# Mutational analysis of a minibinder against a Hyphomicrobiales SH3 domain-containing protein

The target was an SH3 domain-containing protein from Hyphomicrobiales.

Target sequence: MAILLGSLFGSASGSEHVERSGLPIPRFASVKSTPANVRAGPGIGYPLRWTFVRRHLPVEILAEYENWRRIRDADGEEGWMLGALLSGRRTALVAPWSAAKPVRLRSRSKPNSAVNAVVEPRVLVMVDTCVGVWCYVRAETSAGYVRQTRLWGVYPDEKF

Starting minibinder sequence: MTREYDKKTKIALVRVPISPIKLRVIELGKNVTLEEGRELLEKALPKIRKKYGEGLEVSEVVKN

Structure prediction before any mutation:
């Protein structure tokens, strides 16, 4: 039995460990660098579909192929982008679904705690931590606790 | 001397700012010369402006 470097111990050894992350699929990630092209398939030969022009937008990674990731955005659109353009930094959009109302950021992870701010739908937030049904988030000028169900960028009962 | 048969290495496309966060990409043709790409853009612009705005100035011919 030959023990190949990178097959039993996780070290890179040629094609066996080509840029696969080892992280769960699906999972949320965020756009690290812009402009960030999104394509019809996992390769530079595939047609462009759109380009992200704002950093830190949340995307859901649905599949991996080499250094490419198939993603879905908050609008439900899918495509492939380079994994190097993505970060594990967690972000979310506040209530990006239709007819959503502004969302309160609270001082504590409790119902009826003081309101720190009111945030409009589709505002981008950084997600510091989630425990139970609450996440602590930071917008540009405010921060606070919000229910996970008001965010696109976190899973139900997700903890981090 | 002009190289009229210069390499067909370009993609003719339009990037349209459809929101503050995304540019829609409309591919008009692959494997075109610069001149062919500009012709495709000129022909496509009226339809694109009708769909996305009459005052929109969008023209782009990029390398493959």
């Amino acid at each position: 039995m030959a023990i190949l470097l990178g097959s039993l111990f996780g070290s890179a050894s040629g094609s066996e460990h080509v840029e696969r992350s080892g992280l769960p699929i699906p999972r949320f990630a965020s756009v690290k660098s812009t402009p960030a092209n999104v394509r019809a398939g996992p390769g530079i030969g595939y047609p462009l579909r759109w380009t992200f022009v704002r950093r830190h937008l949340p995307v859901e990674i649905l599949a991996e192929y080499e250094n490419w990731r198939r993603i879905r955005d908050a609008d439900g659109e899918e495509g492939w982008m380079l994994g190097a353009l993505l970060s594990g930094r967690r972000t979310a959009l506040v209530a990006p679904w239709s007819a959503a109302k502004p969302v309160r950021l609270r001082s504590r992870s409790k119902p009826n705690s003081a309101v720190n701010a009111v945030v409009e739908p589709r505002v981008l937030v950084m997600v510091d931590t989630c425990v139970g049904v609450w996440c602590y988030v930071r917008a540009e000028t405010s921060a606070g606790y919000v229910r996970q169900t008001r965010l696109w960028g976190v899973y139900p009962d997700e903890k981090f | 001397m002009t190289r009229e048969y210069d390499k067909k290495t370009k993609i003719a496309l339009v990037r349209v700012p459809i929101s503050p966060i995304k540019l829609r990409v409309i591919e008009l043709g692959k494997n075109v010369t610069l001149e062919e790409g500009r012709e495709l853009l000129e022909k496509a612009l009226p339809k694109i402006r009708k769909k996305y705005g009459e005052g929109l100035e969008v023209s782009e011919v990029v390398k493959n």

Binding was never measured, and every structure and effect described here is a computed prediction.

## 1. R24Q

The binder mutation R24Q was predicted to impair binding relative to the starting design, which remained the parent sequence. R24, on the binder's third strand, had formed a salt bridge with target E77 that neutral glutamine cannot make. The variant could not be placed reliably on the target, so the role of the lost charge was only an inference.

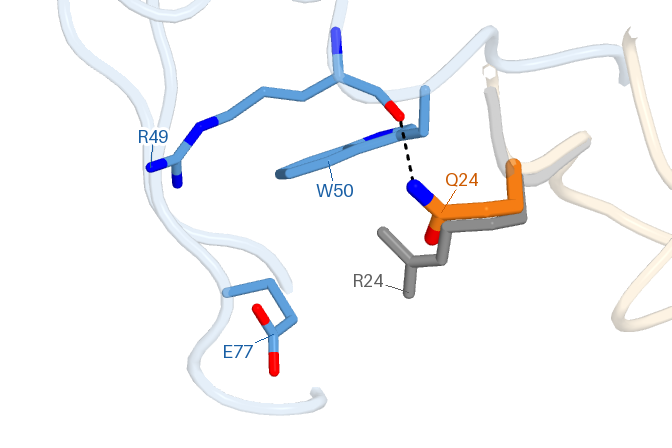
R24Q beside target R49, W50 and E77, with the old side chain in gray, the new one in orange and target residues in blue. In every panel, a dashed line is a polar contact in that particular model; some don't hold up in repeat predictions, and the text doesn't count them.

## 2. V25M

Predicted binding was reduced by V25M. The third-strand valine had rested against target L48, R49 and W50 and shared a backbone hydrogen bond with R49. No dependable complex emerged with methionine, whose longer, more flexible side chain may have fitted this site poorly.

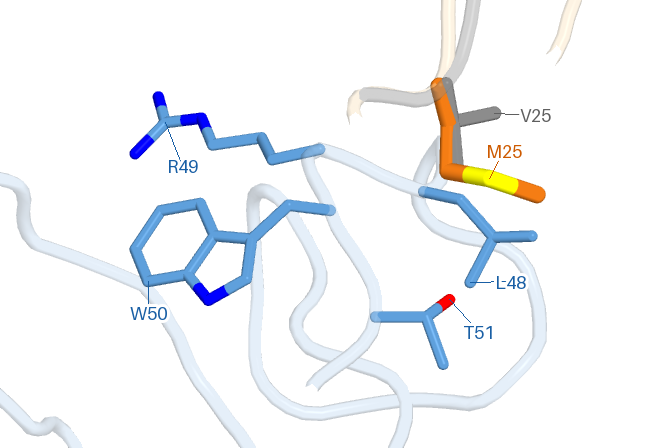
V25M with target L48, R49, W50 and T51.

## 3. E27R

E27R was predicted to be deleterious. Farther along the third strand, the glutamate had only grazed target P47 and L48, and arginine made no persistent contact. Such marginal interactions did not explain the result.

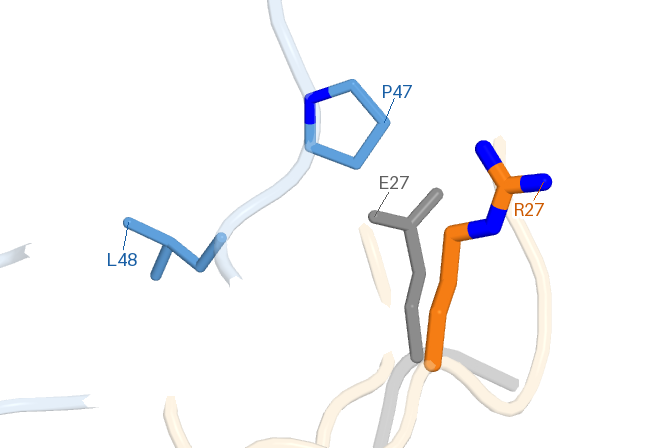
E27R near target P47 and L48.

## 4. V25I

V25I was predicted to diminish binding. Isoleucine keeps valine's branching and adds just one carbon, yet the binder's position became uncertain. Together with V25M, this suggested that the surface formed by target L48, R49 and W50 favored a compact side chain.

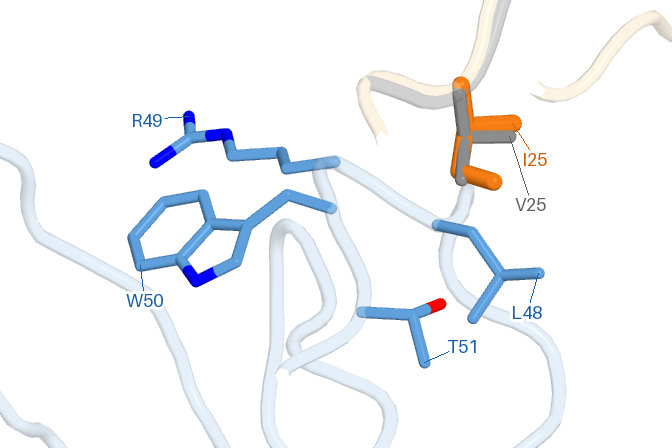
V25I alongside target L48, R49, W50 and T51.

## 5. K30N

With K30N, predicted binding was reduced. This third-strand lysine had made only glancing contact with target G45 and P47, and the variant yielded no trustworthy complex. The cause remained unclear.

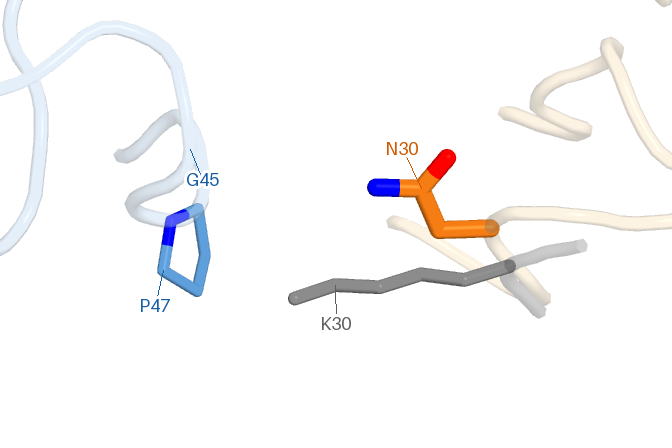
K30N near target G45 and P47, with the variant superimposed on the earlier design's pose.

## 6. R15E

The charge reversal R15E was predicted to impair binding. From the binder's second strand, arginine had hydrogen-bonded to target T51, whereas the variant had no well-defined binding mode. Glutamate's shorter reach or negative charge may have been responsible.

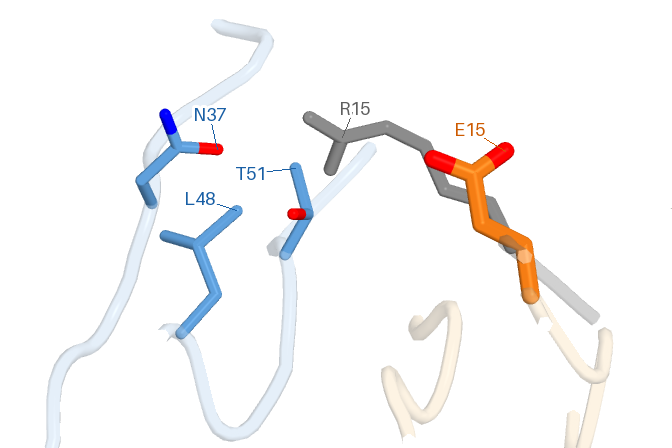
R15E with target N37, L48 and T51.

## 7. L23S

L23S was predicted to be deleterious. The third-strand leucine had paired with target T51 through the backbone while its side chain lay against target V53. The variant's placement was unreliable, but serine was plausibly too small to cover that nonpolar residue.

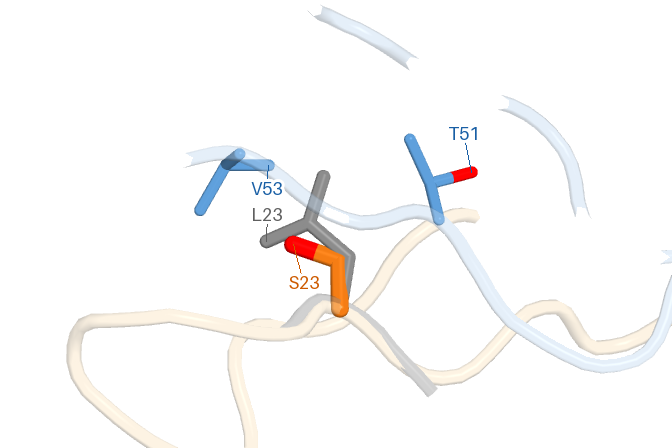
L23S beside target T51 and V53.

## 8. I21F

I21F was predicted to improve binding and was carried into the parent sequence. In the loop preceding the binder's third strand, phenylalanine kept isoleucine's backbone hydrogen bond with target V53 and its packing against R54 and L57. The ring also reached target L93, and this broader nonpolar contact probably accounted for the gain.

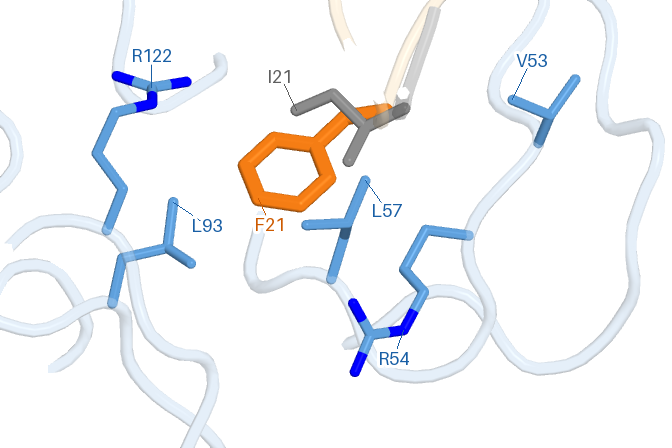
I21F among target V53, R54, L57, L93 and R122.

## 9. K22I

Predicted binding was sharply reduced by K22I. The third-strand lysine had lain against target W50 and F52 while forming salt bridges with D73, D75 and E77. Isoleucine offers nonpolar surface but no charge for that acidic cluster, a likely explanation, although no reliable complex was available to check it.

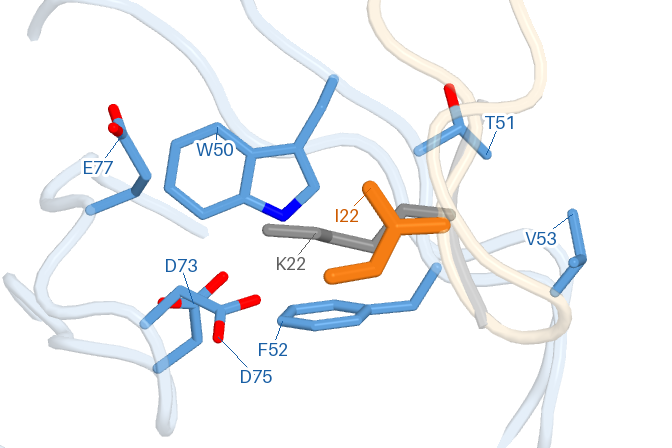
K22I with target W50, F52, D73, D75 and E77.

## 10. R3Y

R3Y was predicted to boost binding greatly and joined I21F in the parent sequence. Neither arginine nor tyrosine at this first-strand position made lasting contact with the target. Elsewhere, binder R24 gained a hydrogen bond to the backbone of target R49. Binder E27 lost its packing against target P47 and a hydrogen bond to the L48 backbone, and binder K30 lost one to the backbone of target G45. An indirect effect on the binder's fold or seating was possible, but the contacts did not explain so large a gain.

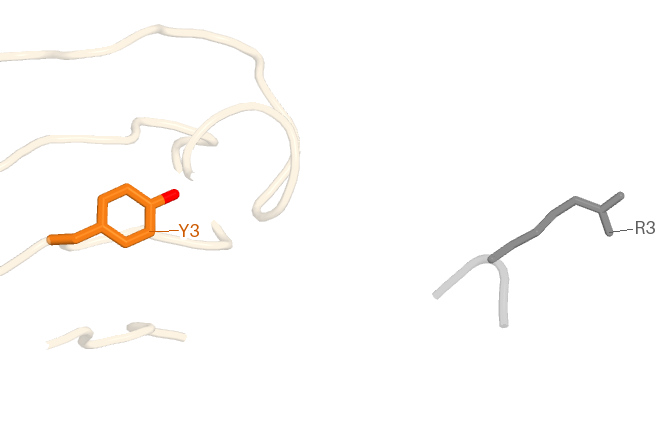
R3Y with the old binder superimposed on the new pose and no target residue near enough to be drawn.

## 11. V25W

Against the new parent sequence, V25W was predicted to impair binding. Tryptophan retained valine's contacts with target L48, R49 and W50 and added a hydrogen bond to T51. However, binder R15 lost its own bond to target T51, and binder R24 lost its bond to the backbone of target R49. The bulky ring appeared to be accommodated at its neighbors' expense.

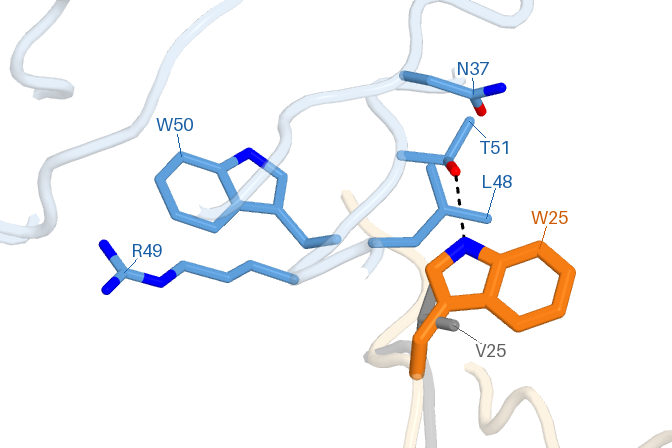
V25W among target N37, L48, R49, W50 and T51.

## 12. V25T

V25T was predicted to be strongly deleterious. Threonine kept the backbone pairing with target R49 and the contact with L48, and it hydrogen-bonded to T51, but packing against R49 and W50 disappeared. Because threonine is close to valine in size and shape, exchanging a methyl for a hydroxyl probably cost more in nonpolar contact than the new bond returned.

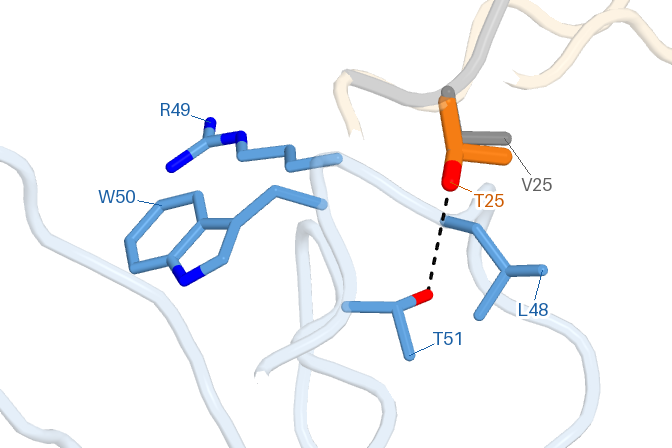
V25T beside target L48, R49, W50 and T51.

## 13. F21K

F21K was predicted to diminish binding. Lysine preserved the backbone bond with target V53 and the packing against R54 and L57, but traded the L93 contact for a hydrogen bond to the backbone of R122. Besides removing the ring, it brought a positive charge near two target arginines, which may have been unfavorable.

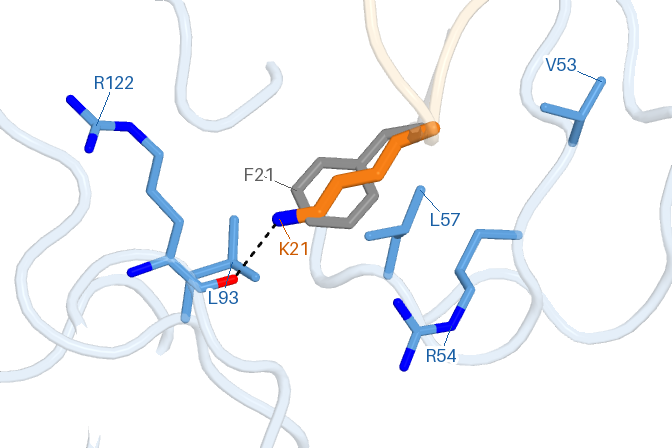
F21K with target V53, R54, L57, L93 and R122.

## 14. K22V

K22V was predicted to impair binding severely. Valine still touched target W50 and F52, but the salt bridges with D73, D75 and E77 were gone. Binder F21 also lost contact with target L93, and binder R24 lost its bonds to target R49 and E77. As with K22I, nonpolar surface alone seemed unable to replace a long, positively charged side chain.

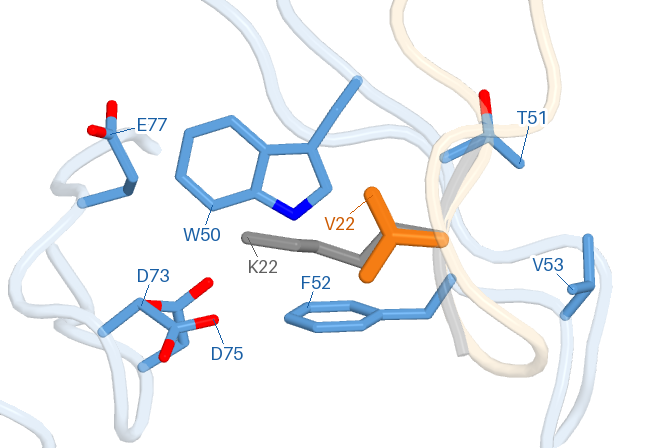
K22V alongside target W50, F52, D73, D75 and E77.

## 15. F21D

Predicted binding was essentially unchanged by F21D, and the parent sequence kept phenylalanine. Aspartate maintained the backbone bond with target V53 and the contact with L57, gave up L93, and formed salt bridges with R54 and R122. Charge pairing apparently made up for the missing ring, consistent with the poorer result for lysine.

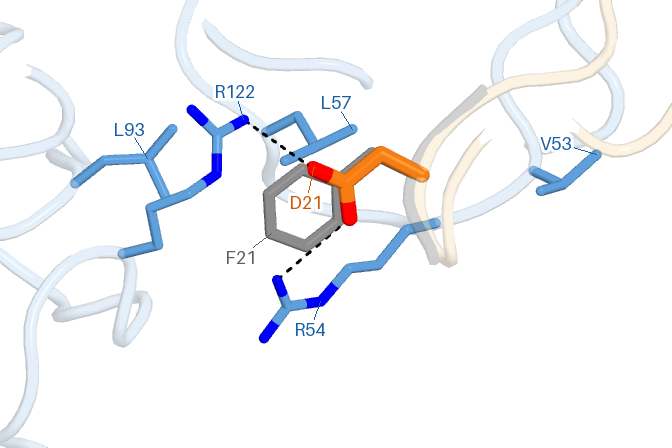
F21D among target V53, R54, L57, L93 and R122.

## 16. R15K

R15K was predicted to be neutral and was not carried forward. In the parent sequence, arginine hydrogen-bonded to target N37 and T51, whereas lysine only brushed T51. Those bonds therefore seemed dispensable, and the earlier R15E penalty may have reflected charge, although it arose in a different parent sequence.

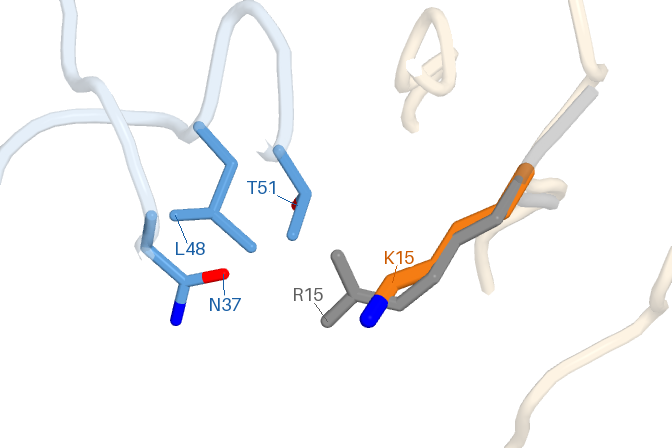
R15K near target N37, L48 and T51.

## 17. L23K

L23K left predicted binding about the same, so leucine was retained. Lysine kept both the backbone pairing with target T51 and the packing against V53, although binder R24 lost its hydrogen bond to the backbone of target R49. Lysine's long hydrocarbon stem presumably stood in for leucine in a way that serine could not.

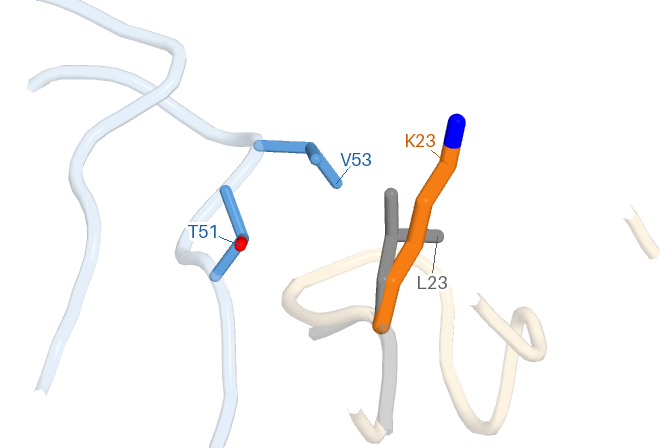
L23K with target T51 and V53.

## 18. E27R

Introduced this time into the R3Y/I21F parent sequence, E27R was predicted to be neutral and was not adopted. Both side chains merely skimmed target P47. The mutation had been unfavorable in the starting design, so its effect appeared to depend on the rest of the binder.

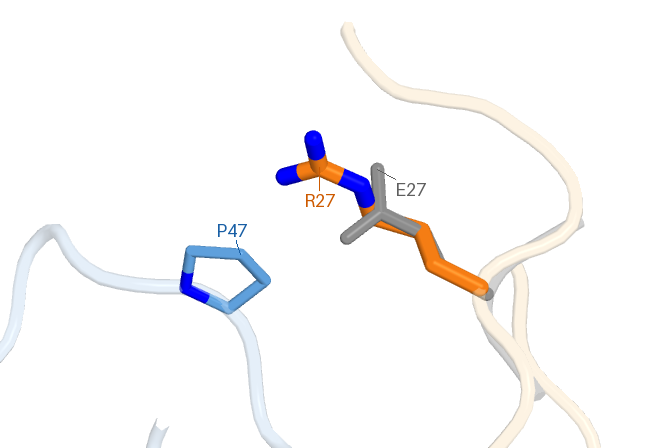
E27R beside target P47.

## Final design and interface preferences

The best design was R3Y/I21F, with a confidently modelled interface and predicted binding much improved over the start.

Final sequence: MTYEYDKKTKIALVRVPISPFKLRVIELGKNVTLEEGRELLEKALPKIRKKYGEGLEVSEVVKN

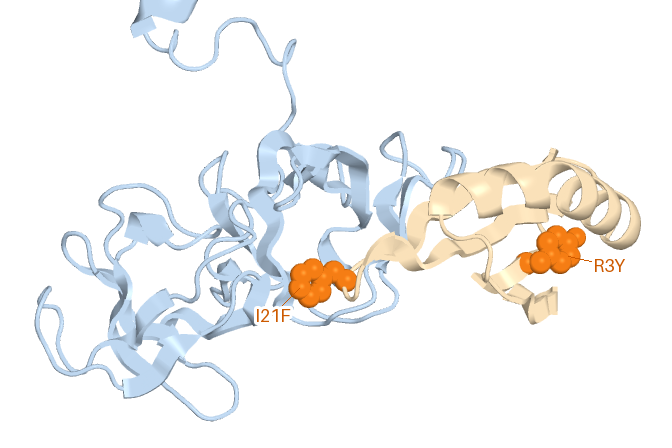
The whole final complex, with the target in pale blue, the binder in pale orange and side chains that differ from the start as orange spheres.

The predictions favored a binder whose third strand and preceding loop ran alongside the target, with binder positions 21, 23 and 25 making backbone hydrogen bonds to target V53, T51 and R49, respectively. The clearest side-chain preferences were at binder positions 22 and 25. Lysine at 22 matched both the aromatic W50 and F52 and the acidic D73, D75 and E77 of the target, and branched nonpolar replacements were heavily penalized. Small, nonpolar valine at 25 suited target L48, R49 and W50 better than any larger or more polar residue tried, even those that added a hydrogen bond.

Binder position 21 did best with either an aromatic ring reaching target L93 or an acid pairing with target R54 and R122, while lysine was disfavored. The predictions also favored arginine over glutamine at binder position 24, opposite target E77, a side chain at 23 long enough to cover target V53, and a basic over an acidic residue at 15. Outside this core, they preferred lysine to asparagine at binder position 30 and strongly preferred tyrosine to arginine at position 3, for reasons that direct contacts did not reveal.